Biochemist: This site mixes exposed hydrophobic side chains with lysines and an arginine, so a binder has to cover a greasy surface while accommodating positive charge. The target is a helix-turn-helix protein, or one domain of it, from Akkermansia glycaniphila: MEQKRIGLNIIGENLRRIRKSKKWTQTALIAHCQIMGWQLSRESLAKVETGLRRVNDAEVCLFAKVLRCPIDALMEGADEFLLAVARHGPDVS

The starting binder is an antibody Fv: VH: QVQLQQSGPELEKPGASVKISCKASGYTFTSHGINWVKQSHGKSLEWIGLIQPINDNPSYNQKFRGKATLTVDKSSSTAYMDLLSLTSEDSAVYFCARLSIDDFSFDYWGSGTPVTVSS VL: DIELTQSPAIMSASPGEKVTMTCSASSSINYIHWYQQKSGTSPKRWIYDNSKLASGVPGRFSGSGSGNSYSLTISSVEAEDDATYYCQQLHDTTFTFGSGTKVEIK

In silico complex, binder last:
């Protein structure tokens, strides 16, 4: 049994869903990443999909390109998680 | 305007090597991979491999491993292909083509470099 | 490896005729691209992502298909369409081309 936990990215579940809808294995997705020049390991992809790895803005764009989907498709249903996933720094005010 | 300017025709003897070039202009060279394609006389197109200028990483069609070597020179925005141990079966026109990162099609092609290996 | 089989290998057409050529994949694929090559020239991207026309491609060209079977159609051929058309796909890290369909305009 696992508690519902806050992941380190907001795209992982949608990324996995879209990849599976294309009938791609994780290996197939990383092959396409490597073809475009992005050296992403299968282990790193697995962590992204399960929310165990942060994803920066460039990586979101690259995933959208590899999957041939709009960026919005990767963000679907993420609004309730934004504050939980975002890094928070101390205010100096 | 994207352009891929290839080096001129080559005439070689069996057993020699040749290095052909593909100079890119009109875009950021490190943003797209460069493919190489073989077209033998009267035959279809064969993909040889892809070189990524961002990290110098080549990928090869298994058929061409040991035959072709792909490199880039980022300072001159030029991709190179070395063909080794030439035989008459290597006589062909060789094209470079830019990889589209949006759809993985080959969106721009060089004019081609004829290589003739005399018997 | 996925093989792409193009049919027919050669076809003739008169100006104004509708022509259709096919590209069959040995296994199901998601995306196919088409290139036009005129004699003595390099290929040009013609149709990409199954049905999208490359810049400058006339509207009489269309692409369709899915899975194992894809088609390129010219609704009303013109003399300038005399060329060989190649399909292409990417599976894993390997690009493959079809053998081509040569269209000859009478």

How do they meet, numbering each chain sequentially?

Structural biologist: Every structure and binding outcome here is a prediction, with no measurement behind it. Heavy L50, L99 and F104 and light T93 and F95 gather around the target's helical I35. Heavy D102 forms a salt bridge with target K65, and light D49 with target R68.

Biochemist: Heavy L50, in CDR-H2, rests against target I35. I can only afford mutants predicted to improve binding. Does L to G at position 50 qualify?

Structural biologist: It qualifies; predicted binding rises, and the change is kept. Glycine makes no lasting contact, but heavy Q52 now touches target I35, and heavy I54 and N55 engage target G37. Removing leucine may let the loop settle closer.

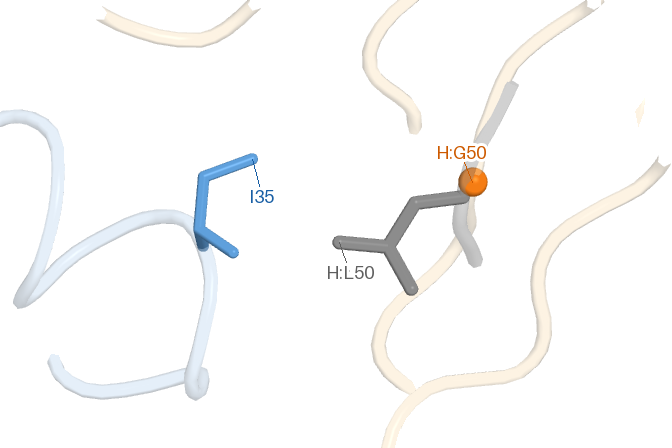
Heavy L to G at position 50 by target I35, with the old side chain gray, the new orange and target residues blue. Dashes in these pictures mark polar contacts in a single prediction; the text counts only contacts that most of the models share.

Biochemist: Light Y31, in CDR-L1, hydrogen-bonds to target K22 and leans on R68. Does Y to R at position 31 weaken binding?

Structural biologist: Yes, it is predicted to. Arginine still touches target R68, but the K22 bond goes. That loss and the adjacent positive charges probably hurt in this setting.

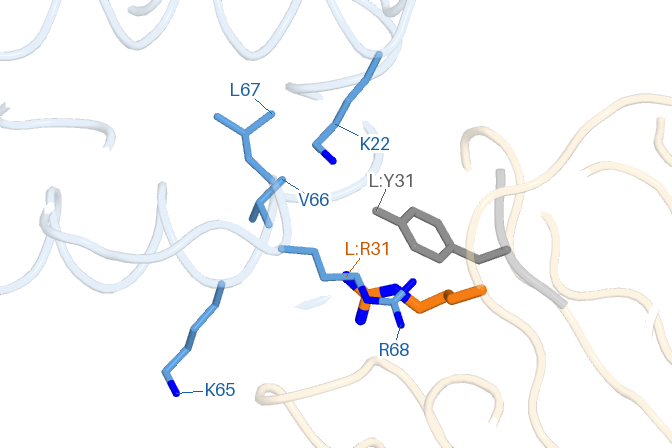
Light Y to R at position 31, with target K22, K65 and R68.

Biochemist: Heavy Q52 bonds to the target's I35 backbone and touches I35 through G37, light N30 bonds to target W24, and light F95 touches I35. True or false: heavy Q to L at position 52, with light N to M at 30 and F to L at 95, favors binding.

Structural biologist: False; modelled binding falls. Heavy L52 touches only target G37, light M30 meets target K22, and light L95 loses steady contact. The missing hydrogen bonds and aromatic ring could each contribute.

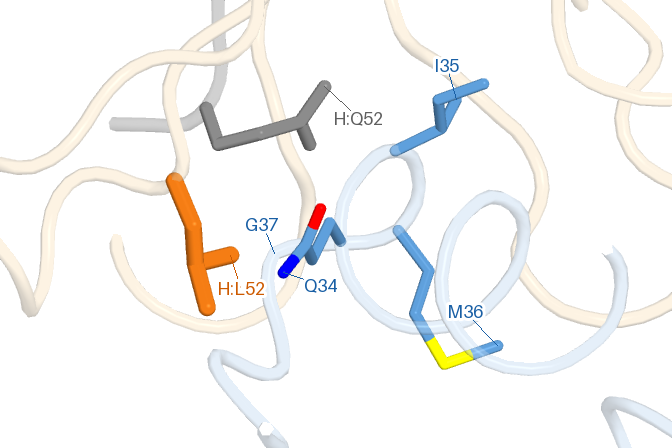
Heavy Q to L at position 52, with target I35, M36 and G37.

Biochemist: Light D49, in CDR-L2, pairs with target R68, while light D92, in CDR-L3, grazes target A28, A31 and I35. Sort D to Y at both positions: stronger, weaker or no change.

Structural biologist: Essentially no predicted change, so neither is kept. Light Y49 lies against target R68, and light Y92 against target T27, A28 and A31. Added packing may offset the lost salt bridge.

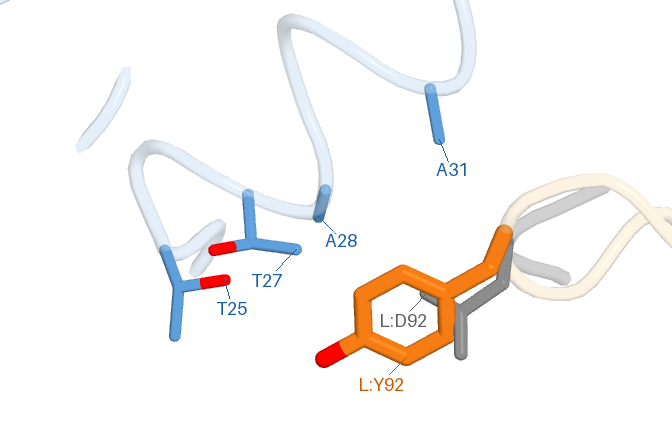
Light D to Y at position 92, with target T27, A28 and A31.

Biochemist: Heavy F104, in CDR-H3, covers target H32, I35, M36 and V66, and heavy Q52 holds the I35 backbone. Do Q to N at position 52 and F to H at 104 leave binding better or worse than in the best design so far?

Structural biologist: Worse, by prediction. Heavy N52 bonds to the target's M36 backbone instead. Heavy H104 bonds to the target's K65 backbone and touches M36, V66 and R68, leaving H32 and I35. A polar ring may suit this patch less, though either change could be responsible.

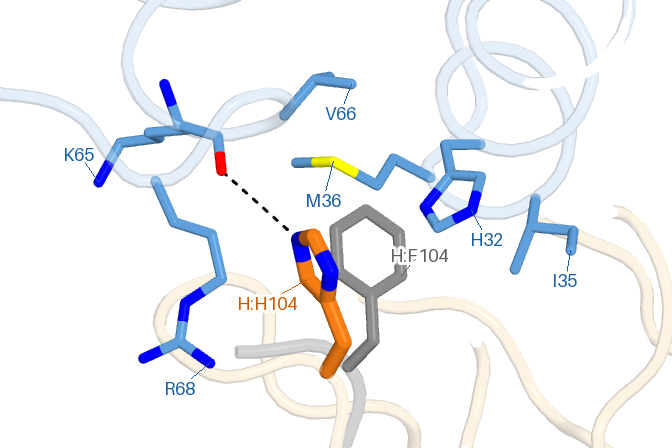
Heavy F to H at position 104, with target I35, M36, K65 and V66.

Biochemist: Heavy I54 touches target G37, heavy D102 pairs with K65, and heavy F104 covers that hydrophobic patch. Do I to N at position 54, D to N at 102 and F to P at 104 earn a place in my budget?

Structural biologist: They don't; expected binding drops. Heavy N54 and N102 make backbone-mediated hydrogen bonds with target G37 and R68, but proline only brushes R68. The new bonds probably cannot replace the ring's packing.

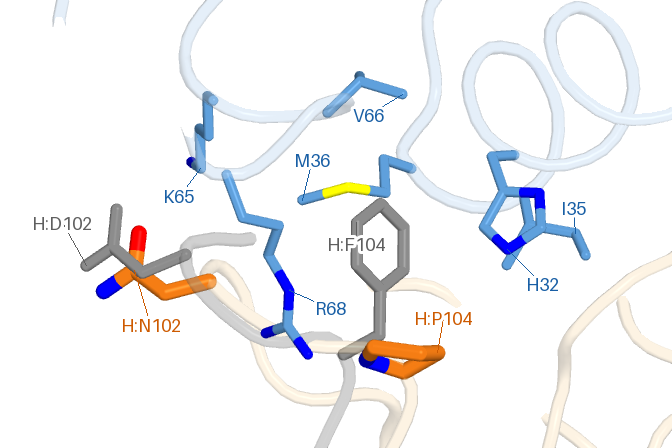
Heavy F to P at position 104 and D to N at 102, with target I35, M36, K65 and R68.

Biochemist: Heavy D103 has a backbone hydrogen bond with target R68, light D49 has the salt bridge, and heavy F104 has the patch. Do heavy D to S at position 103 and F to M at 104, with light D to S at 49, weaken binding?

Structural biologist: Yes, in the predictions. Heavy S103 keeps the bond, light S49 disengages, and heavy M104 reaches only target M36 and R68. Both the lost charge pair and the thinner coverage are plausible causes.

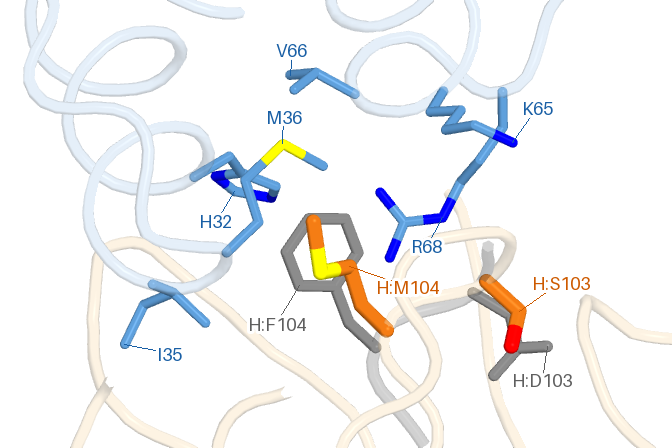
Heavy F to M at position 104 and D to S at 103, with target I35, M36 and R68.

Biochemist: Unlike heavy F104 on its patch, heavy F106 has no stable target contact. True or false: F to P at position 104 with F to A at 106 favors binding.

Structural biologist: False; predicted binding is far worse. No reliable bound arrangement emerges, so contacts cannot explain it. Losing both rings might disturb the shape of CDR-H3.

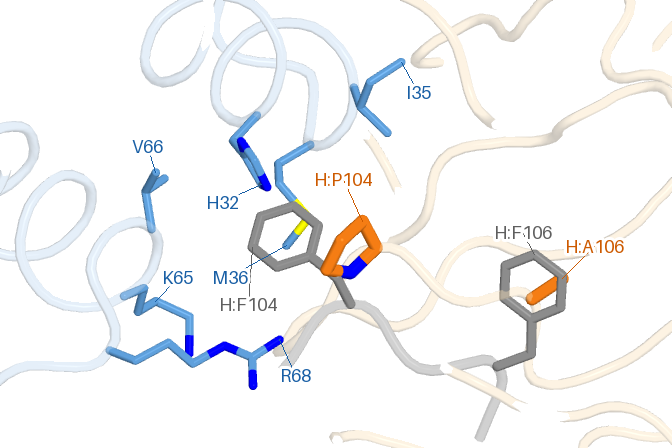
Heavy F to P at position 104 and F to A at 106, with target H32, I35, M36 and V66.

Biochemist: Heavy G50 has no steady partner, and light T93 touches target A31 and I35. Which bin takes heavy G to I at position 50 with light T to N at 93: stronger, weaker or no change?

Structural biologist: Stronger, as computed, and both carry forward. Heavy I50 skims target I35, and light N93 touches target A31. Heavy W47 and light L90 now meet I35, although the earlier CDR-H2 gains disappear. Repacking around I35 may explain it, but neither change is isolated.

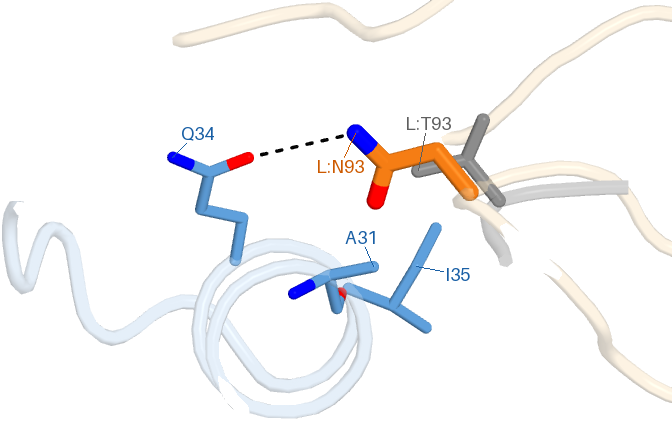
Light T to N at position 93, with target A31, Q34 and I35.

Biochemist: Heavy D103 still makes its backbone bond with target R68. Is binding better or worse with D to Y at position 103?

Structural biologist: Worse, as modelled. Tyrosine keeps the bond and adds packing against R68, so the contacts don't explain it. Perhaps the negative charge helps near this basic surface.

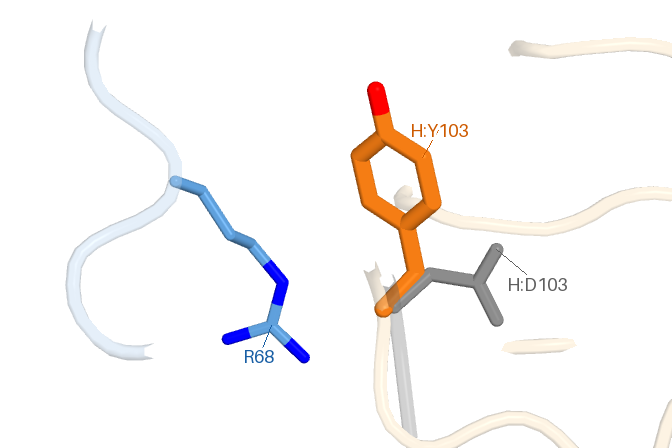
Heavy D to Y at position 103, with target R68.

Biochemist: Heavy I54 now grazes target G37, heavy D102 pairs with K65, and light Y31 contacts K22 and R68. Do heavy I to L at position 54 and D to N at 102, with light Y to R at 31, qualify for my budget?

Structural biologist: They do; predicted binding rises, making this the best design so far. Heavy L54 has no lasting contact, and heavy N102 hydrogen-bonds to target K65. Light R31 bonds to the K65 backbone while still lying against positively charged R68, and light N30 picks up target K22. The same arginine alone is unfavorable in the earlier design, so its effect may depend on its surroundings, or its companions may outweigh it.

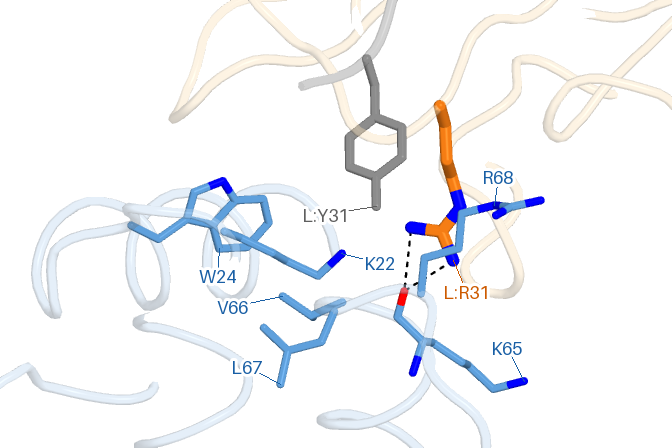
Light Y to R at position 31, with target K22, W24, K65 and R68.

Biochemist: Heavy N57 brushes target Q39, light N50 brushes R68, and light F95 rests on I35. Do heavy N to L at position 57, with light N to D at 50 and F to I at 95, weaken binding?

Structural biologist: Yes, that is the prediction. Heavy L57 packs against target Q39 and light D50 forms a salt bridge with R68, but light I95 and heavy F104 both lose target I35. Uncovering it apparently outweighs those gains.

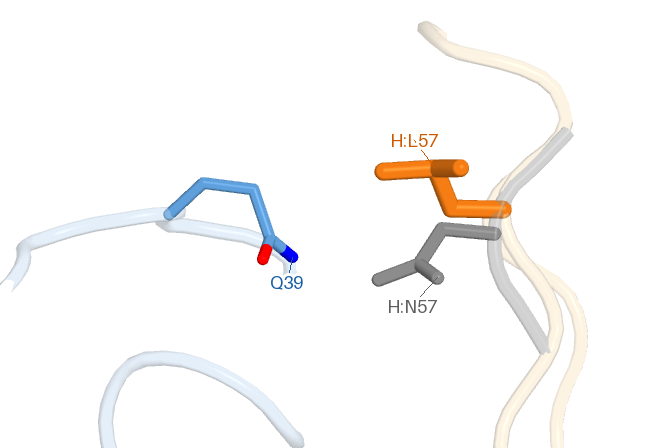
Heavy N to L at position 57, with target Q39.

Biochemist: Heavy F104 currently covers target I35, M36 and V66. True or false: F to I at position 104, alone, favors binding.

Structural biologist: False; computed binding falls steeply. Isoleucine touches target H32 and M36 but misses I35 and V66. Hydrophobicity alone seems insufficient without the broad, flat ring.

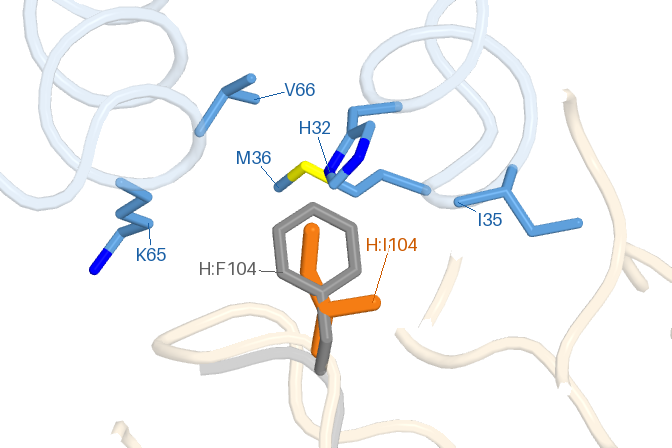
Heavy F to I at position 104, with target H32, I35, M36 and V66.

Biochemist: Heavy I101, in CDR-H3, now only skims target M36 and K65. Sort I to E at position 101: stronger, weaker or no change.

Structural biologist: Predicted to be much weaker, with no trustworthy bound structure to inspect. Placing a charge beside hydrophobic M36 may be costly, even with a lysine nearby.

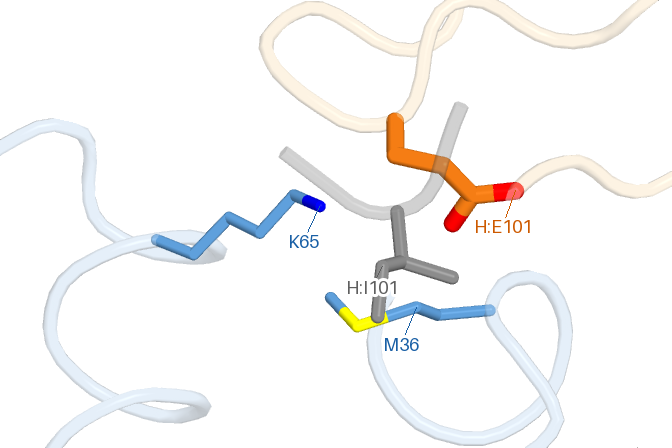
Heavy I to E at position 101, with target M36 and K65.

Biochemist: Light N30 hydrogen-bonds to target K22 and touches W24. Does N to D at position 30 leave binding better or worse?

Structural biologist: Neither; expected binding is about equal, so asparagine stays. Aspartate forms a salt bridge with target K22 but gives up W24, plausibly an even trade.

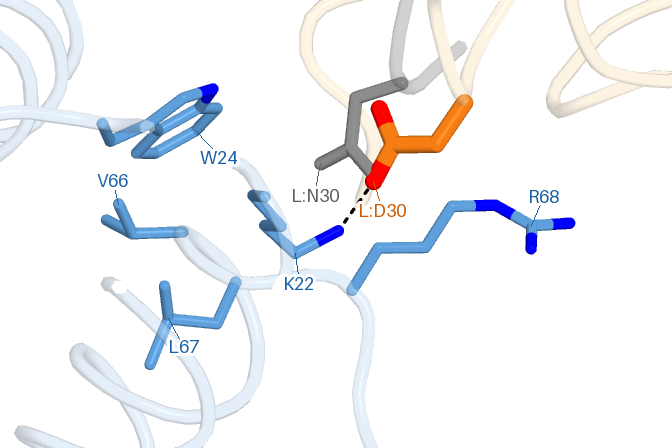
Light N to D at position 30, with target K22 and W24.

Biochemist: Heavy I50 just reaches target I35. Is I to W at position 50 worth my budget?

Structural biologist: It isn't; predicted binding drops sharply, and no dependable complex emerges. Tryptophan probably overcrowds a space that accepts glycine, leucine or isoleucine.

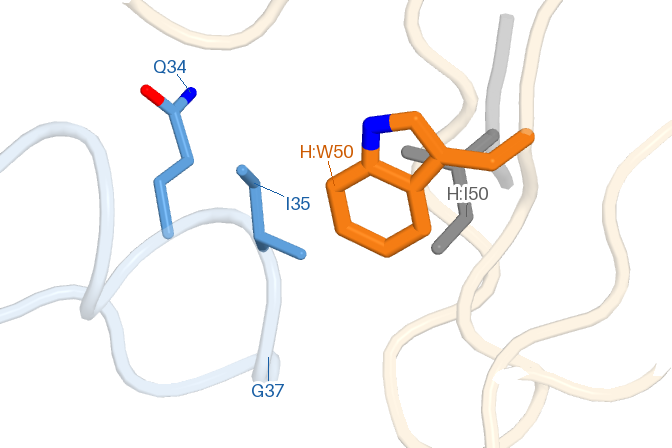
Heavy I to W at position 50, with target Q34, I35 and G37.

Biochemist: Which design is best overall?

Structural biologist: The one with heavy L to I at position 50, I to L at 54 and D to N at 102, plus light Y to R at 31 and T to N at 93. Its interface is confidently modelled, and its predicted binding is far better than at the start: VH: QVQLQQSGPELEKPGASVKISCKASGYTFTSHGINWVKQSHGKSLEWIGIIQPLNDNPSYNQKFRGKATLTVDKSSSTAYMDLLSLTSEDSAVYFCARLSINDFSFDYWGSGTPVTVSS VL: DIELTQSPAIMSASPGEKVTMTCSASSSINRIHWYQQKSGTSPKRWIYDNSKLASGVPGRFSGSGSGNSYSLTISSVEAEDDATYYCQQLHDNTFTFGSGTKVEIK

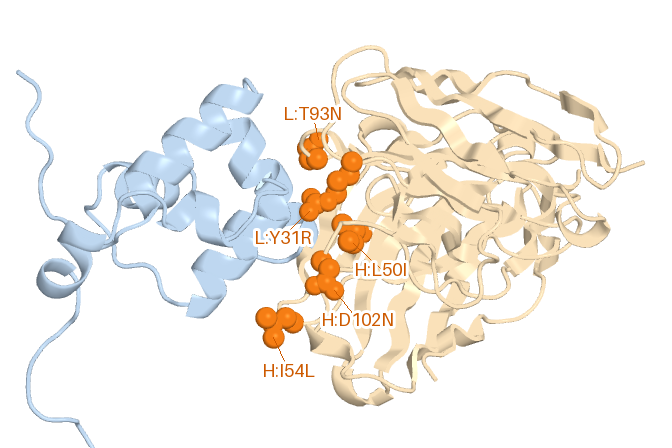
The final complex, with the target pale blue, the binder pale orange and side chains differing from the start as orange spheres.

Biochemist: So what does this target want from a binder?

Structural biologist: The predictions favor a hydrophobic enclosure around target I35, built from heavy W47, L99 and F104 with light L90 and F95. Phenylalanine at heavy 104, which also spans target M36 and V66, has the clearest support. Light F95 and the backbone-binding heavy Q52 look worth keeping, though they are only changed in combination.

Around that core, the predictions favor polar partners: light N30 for target K22, heavy N102 and light R31 together for K65, and acidic light D49 for R68. Extra salt bridges bring no assured gain. They disfavor great bulk at heavy 50, glutamate at heavy 101, tyrosine at heavy 103, and gaining peripheral contacts at the cost of uncovering target I35.